The target is a methyltransferase FkbM domain-containing protein from Nocardioidaceae, possibly a single domain of it. Its site combines the N-terminal helix with largely nonpolar strands, loops and part of a helix near the C-terminus.

Target sequence: MDDPLVHQRQLSEEARDAHLRWLITALDVDLVLDVGANRGQFGRGLREGGYAGRLVSFEPAAAPRSRLEELAAGDPAWEVRPWALGDVEGEAVLHAVDEETELGSLRESSEFGRAWKDVMSRTREERVAVRRLDAAWDELAGDAARVLLKLDTQGFDLAAFRGAGPLVQADGPVVAVLSEVACLPIYDGVPLLAEHLQEYAAAGWSLAGLYPVSFERASLRVIEHDAVLVRTPPD

Starting minibinder, 85 residues: MIELIKLFIKATKSFIAFLKIQKKKAEENGGESGNISVELYSELIEFHEDQLDLLQEALAEAEAAAGTSNAEEVASEALKRVWLR

All structures were computed, and every statement about binding rests on an assessment of those predicted interfaces rather than on a measurement.

At the start, binder helix 1 ran along the target's N-terminal helix and reached target F215 and V222. Helix 2 covered target A194 and L207 to L210, while the end of helix 3 gathered around target W22. Each variant was made from the parent, meaning the best design up to that point.

For the L40W/L79V variant, the predicted affinity held steady. In binder helix 2, tryptophan kept the leucine's contact with target A194 and also reached L193. In helix 3, the smaller valine still lay against target W22. Both positions stayed hydrophobic, and enlarging one while shrinking the other brought no net benefit, so the parent was kept.

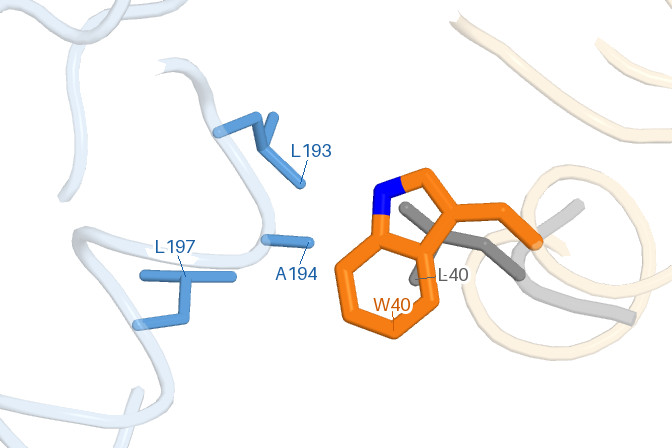
L40W beside target L193, A194 and L197, with the old side chain in gray, the new one in orange and target residues in blue. Each close-up shows one of several predicted models, with close polar atoms joined by dashes; the discussion ignores those that don't recur across predictions.

Introduced into the binder, K80I gave a modelled affinity that was conserved. Isoleucine in helix 3 rested on target W22 as lysine had, and binder L44 picked up target L210. The carbon stem of a lysine can already cover an aromatic ring, which may be why a fully nonpolar replacement added little. The swap was not carried forward.

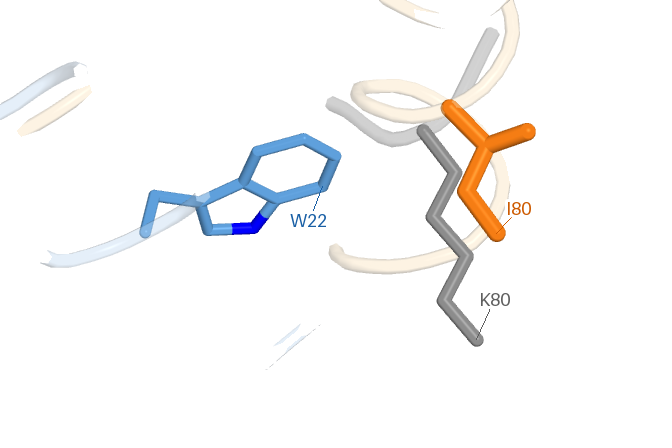
K80I beside target W22.

The L79F variant's computed affinity for the target was maintained. Leucine and phenylalanine both met target W22 from helix 3, and binder W83 gained a contact with target A208. An aromatic ring at position 79 apparently offered the tryptophan no more than an aliphatic chain did, and the parent stayed.

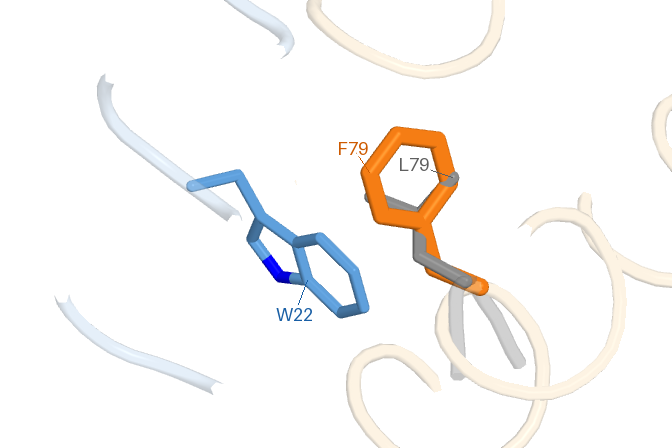
L79F with target W22.

L84N seemed not to matter for predicted binding. The leucine, in the binder's C-terminal tail, had nestled among target W22, L27 and V230, whereas the polar asparagine found no stable partner. Elsewhere, binder N35 formed a hydrogen bond to the backbone of target C183, and binder L44 met target L210. Those gains may have offset the loss, or the tail may have contributed little. Leucine was retained.

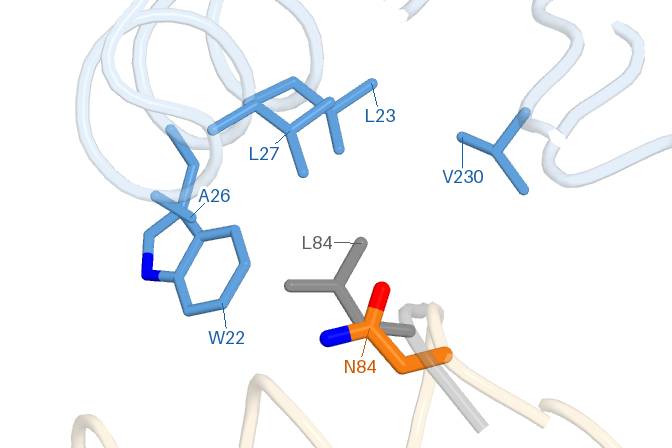
L84N among target W22, L23, A26, L27 and V230.

With W83H in place, the binder appeared to match the parent in predicted affinity. Histidine preserved the packing of helix 3 against target H19 and W22 and added a hydrogen bond to H19. Among other shifts, binder L4 reached target W22 while binder F8 left target A15. A smaller, more polar ring thus seemed adequate here, though it was not adopted.

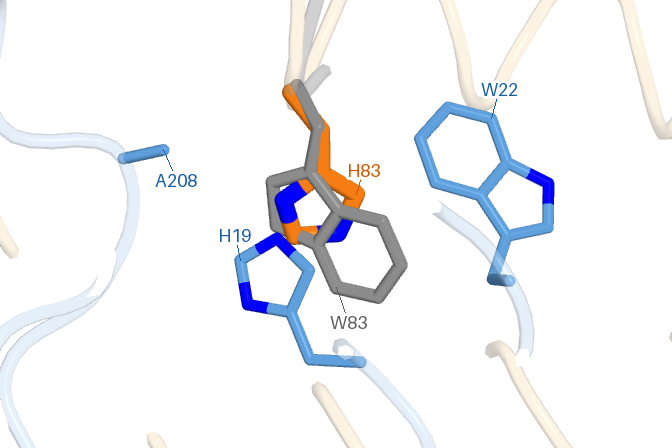
W83H near target H19, W22 and A208.

The swap S14L was predicted to outperform the parent by a wide margin. Serine in helix 1 had hydrogen-bonded to target Q8; leucine instead lay against both Q8 and L11. Binder F15 gained target L210, I36 gained target L193 and N35 bonded to the target C183 backbone, although Q22 lost its bond to target L220. Leucine favors a helix more than serine does and buries more nonpolar surface, which probably outweighed the lost hydrogen bonds. This variant became the parent.

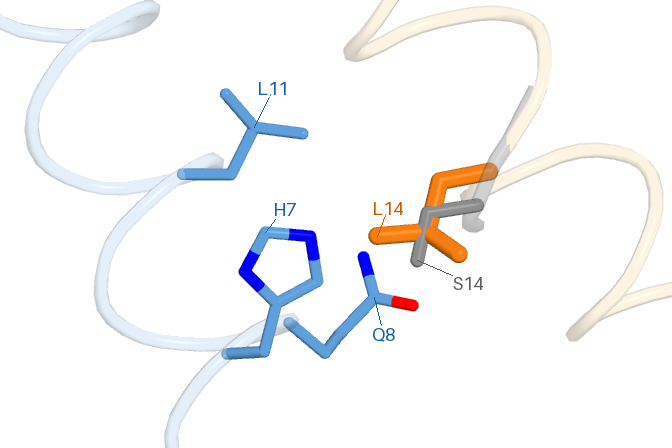
S14L facing target H7, Q8 and L11.

For the S33F variant, the modelled affinity improved. Serine, in the loop between binder helices 1 and 2, had only grazed target R221. Phenylalanine settled against it, and binder Q22 recovered its hydrogen bond to the target L220 backbone. Aromatic rings pair well with arginine's flat, charged head and its carbon stem, a plausible source of the gain. S33F joined S14L in the parent.

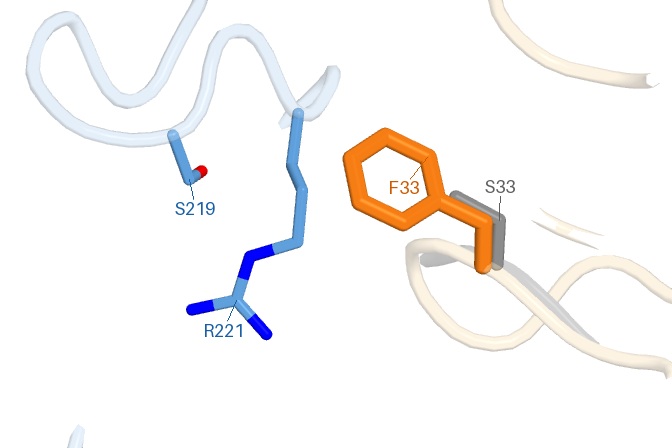
S33F next to target S219 and R221.

Introduced together, W83S/R85W compromised the predicted affinity. Binder W83 had covered target H19, W22 and A208, but serine kept only a faint touch on A208. At the binder's last position, tryptophan leaned on target P233, which arginine had hardly reached. Losing the ring at 83 is the likelier cause, although neither swap was tested alone. Both were dropped.

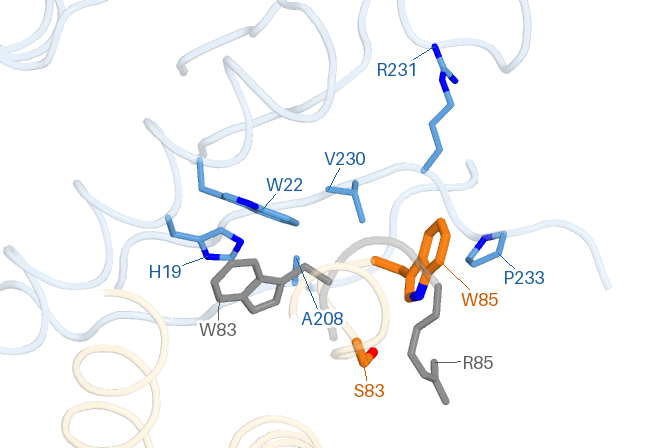
W83S/R85W with target H19, W22, A208 and P233.

The A11M/I36W variant's expected affinity decreased sharply. In the parent, A11 of helix 1 sat against target L11, and loop residue I36 against target C183 and L193. The variant could not be placed reliably on the target, so there were no new contacts to interpret. Both swaps added bulk where space may be tight, and either or both could have been responsible. The parent was unchanged.

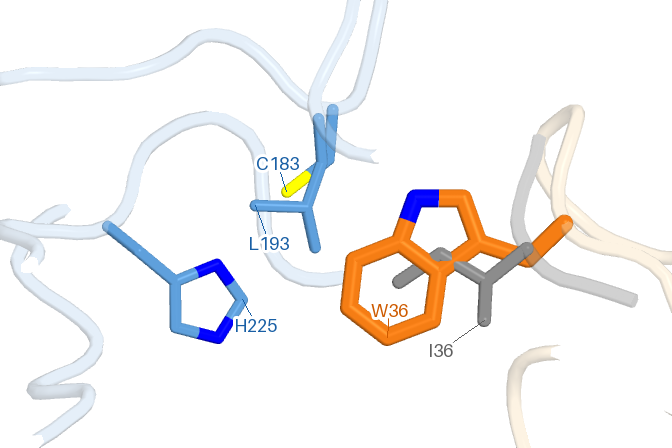
I36W with target C183, L193 and H225.

L14F seemed to make little difference to modelled binding. Phenylalanine touched target H7, Q8 and L11, just as leucine did in this parent, and binder M1 gained target W22. Taken with the serine result, this suggested that position 14 benefited from a sizeable hydrophobic side chain without needing a particular shape. Leucine stayed.

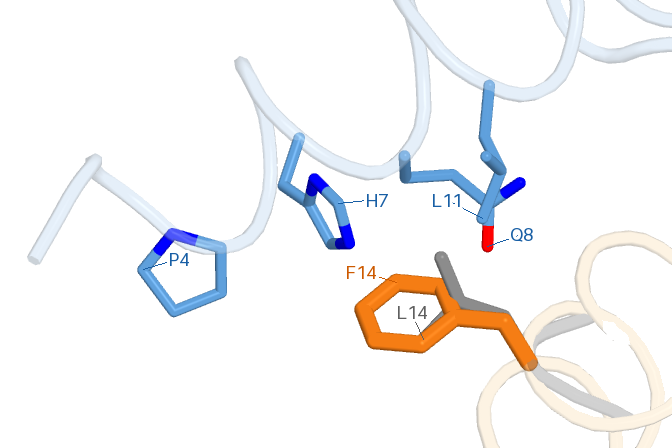
L14F alongside target P4, H7, Q8 and L11.

With K10Y in place, the binder was predicted to match the parent. Tyrosine kept this helix 1 position against target L11 and added a hydrogen bond to target H7, while binder F8 reached target Y211. However, binder L14, one turn away, lost target H7 and Q8. The variant may simply have traded one set of contacts for another, and it was not kept.

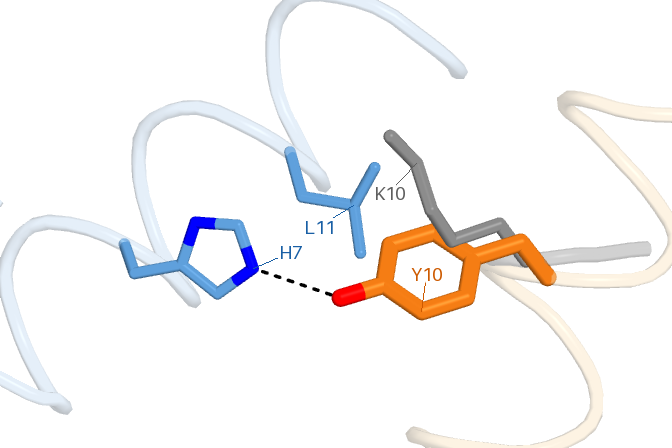
K10Y beside target H7 and L11.

The pair F18N/R85K stood level with the parent in computed affinity. F18 in binder helix 1 had contacted target Q8, F215 and V222, whereas asparagine made only a hydrogen bond to Q8. Lysine at the tail, like arginine, merely brushed target P233. Binder F15 exchanged target L210 for S12 and Y211, and binder Q22 lost its bond to target L220. The contacts did not clearly explain why giving up the ring cost so little. Neither swap was adopted.

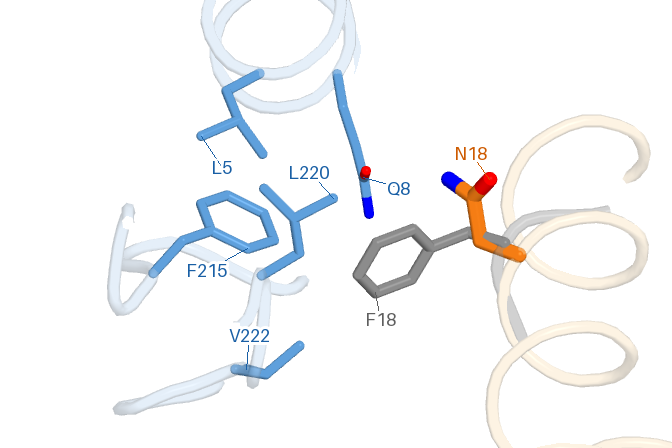
F18N among target L5, Q8, F215, L220 and V222.

For the L7N variant, the predicted affinity declined steeply. Leucine in helix 1 had rested against target E14, presumably along its carbon stem, and asparagine held no lasting contact. Binder L4 also lost target W22, and binder L14 lost target L11. With losses on both sides of the swap, the polar, less helix-friendly residue may have loosened this whole stretch. The parent kept L7.

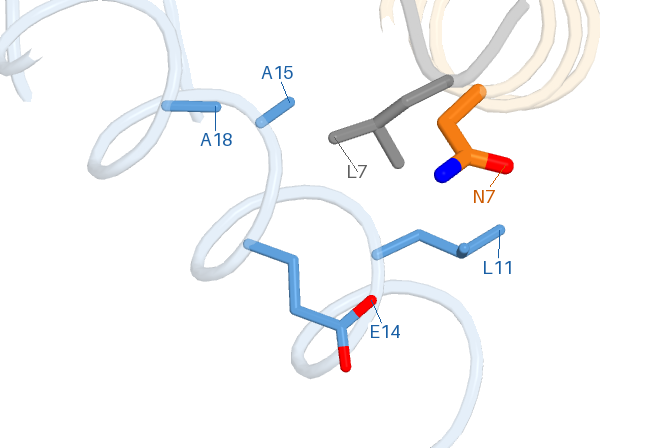
L7N opposite target L11, E14, A15 and A18.

Introduced into the binder's first connecting loop, G34N left the modelled affinity about where it was. Glycine had only skimmed target C183, L184 and R221. Asparagine pressed against target R221 and V222 and hydrogen-bonded to the V222 backbone, but binder I36 came away from target C183. That loss, or the loss of glycine's backbone freedom, may have cancelled the gain. Glycine remained.

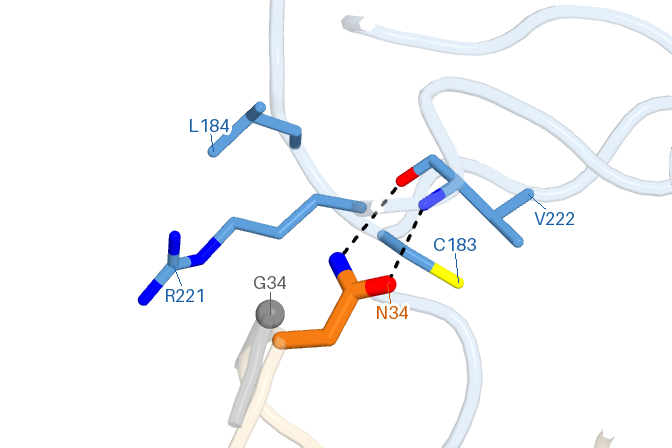
G34N near target C183, L184, R221 and V222.

The M1V variant's predicted affinity was maintained. Methionine at the binder's N-terminus had made only glancing contact with target W22, and valine made none that persisted. There was probably little to lose at this edge of the interface, and the swap was set aside.

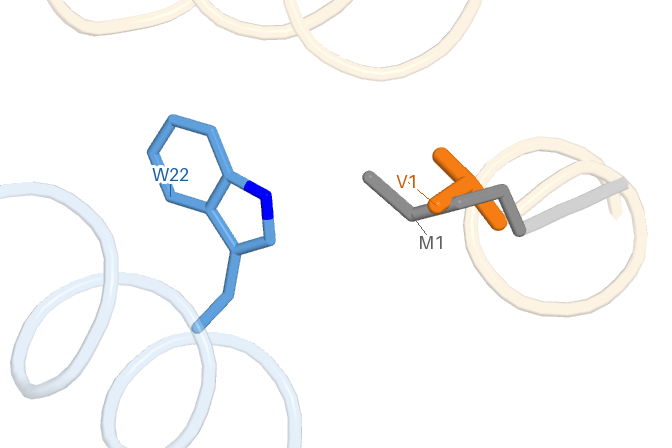
M1V with target W22.

F8Q/W83F seemed to help predicted binding. In helix 1, binder F8 had lain against target A15, A18 and H19; glutamine instead hydrogen-bonded to the A15 backbone and to target Y211, bridging the helix and strand parts of the site. In helix 3, phenylalanine kept target H19 and W22 but let go of A208. Binder M1, L4 and L7 gained target W22, A18 and A15, respectively. The new bonds and slimmer side chains may have let helix 1 seat more closely, but the credit could not be divided. Both swaps entered the parent.

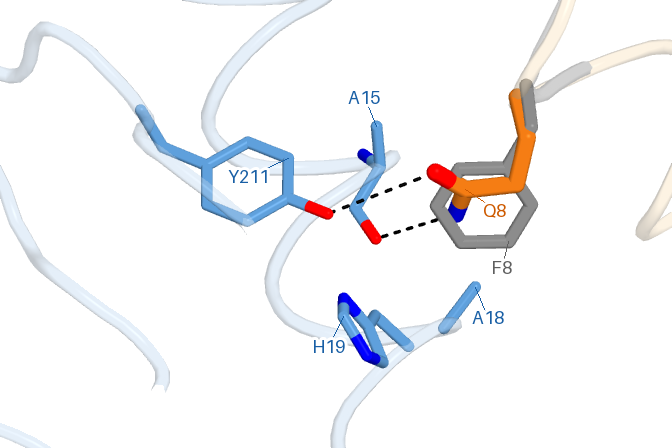
F8Q with target A15, A18, H19 and Y211.

With L7P/Q22F in place, the binder appeared to fall far below the parent in modelled affinity. Binder L7 had contacted target E14 and A15, while proline scarcely reached A15. Further along helix 1, phenylalanine replaced the hydrogen bond to the target L220 backbone with packing against L220 and V222. Binder F15 lost target L210, and F18 lost target F215 and V222. Proline disrupts helices and position 7 had already proved sensitive, making L7P the stronger suspect, though Q22F was never tested alone. Neither was kept.

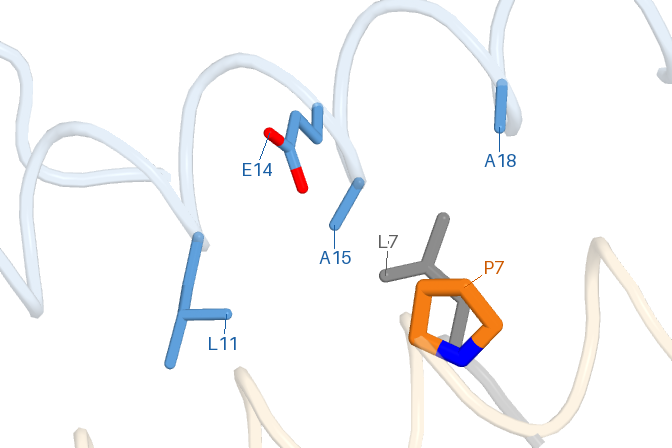
L7P facing target L11, E14, A15 and A18.

The swap F83L underperformed the parent in predicted binding. Leucine still touched target H19 and W22, and the only contact lost was a distant one, between binder F18 and target Q8. The contacts alone therefore explained little. Since tryptophan, histidine and phenylalanine had all been accommodated here, a flat ring probably fitted the two target rings better than a branched chain. F83 was retained.

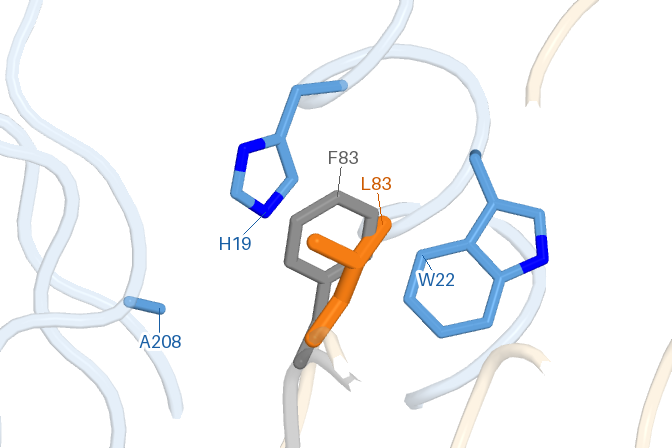
F83L beside target H19, W22 and A208.

The best design overall carried F8Q/S14L/S33F/W83F. It had a confidently modelled interface and was predicted to bind far better than the starting design.

Final sequence: MIELIKLQIKATKLFIAFLKIQKKKAEENGGEFGNISVELYSELIEFHEDQLDLLQEALAEAEAAAGTSNAEEVASEALKRVFLR

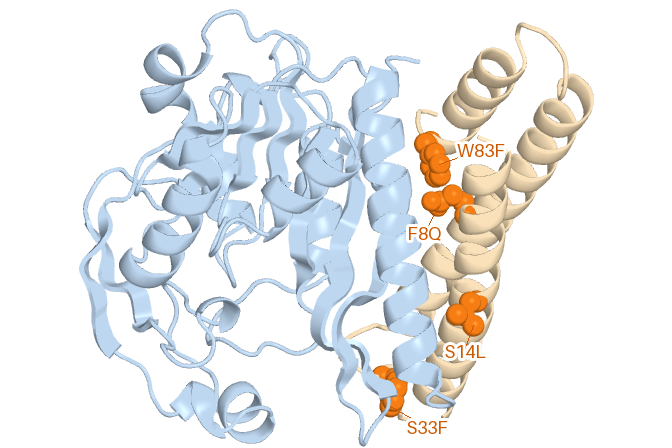
The whole final complex, with the target in pale blue, the binder in pale orange and the side chains changed from the start as orange spheres.

Taken together, the predictions favored a binder whose first helix laid hydrophobic side chains along the target's N-terminal helix. The clearest preferences were leucine at binder position 7, against target E14 and A15, and leucine or phenylalanine at 14, against target Q8 and L11. They also favored phenylalanine at binder position 33, on target R221, and a ring at 83, against target H19 and W22. Glutamine at binder position 8, bonding to target A15 and Y211, was favored in combination with F83. Binder F15, L44, F47 and Q51 covered the target's strands, but were never varied.

The predictions argued against asparagine at binder position 7 and leucine at 83. On the weaker evidence of paired swaps, they also argued against proline at 7, serine at 83 and added bulk at both 11 and 36. Binder positions 1, 10, 18, 34, 40, 79, 80 and 84 tolerated the swaps tried, and an extra contact or hydrogen bond at such positions was not enough to raise the expected affinity.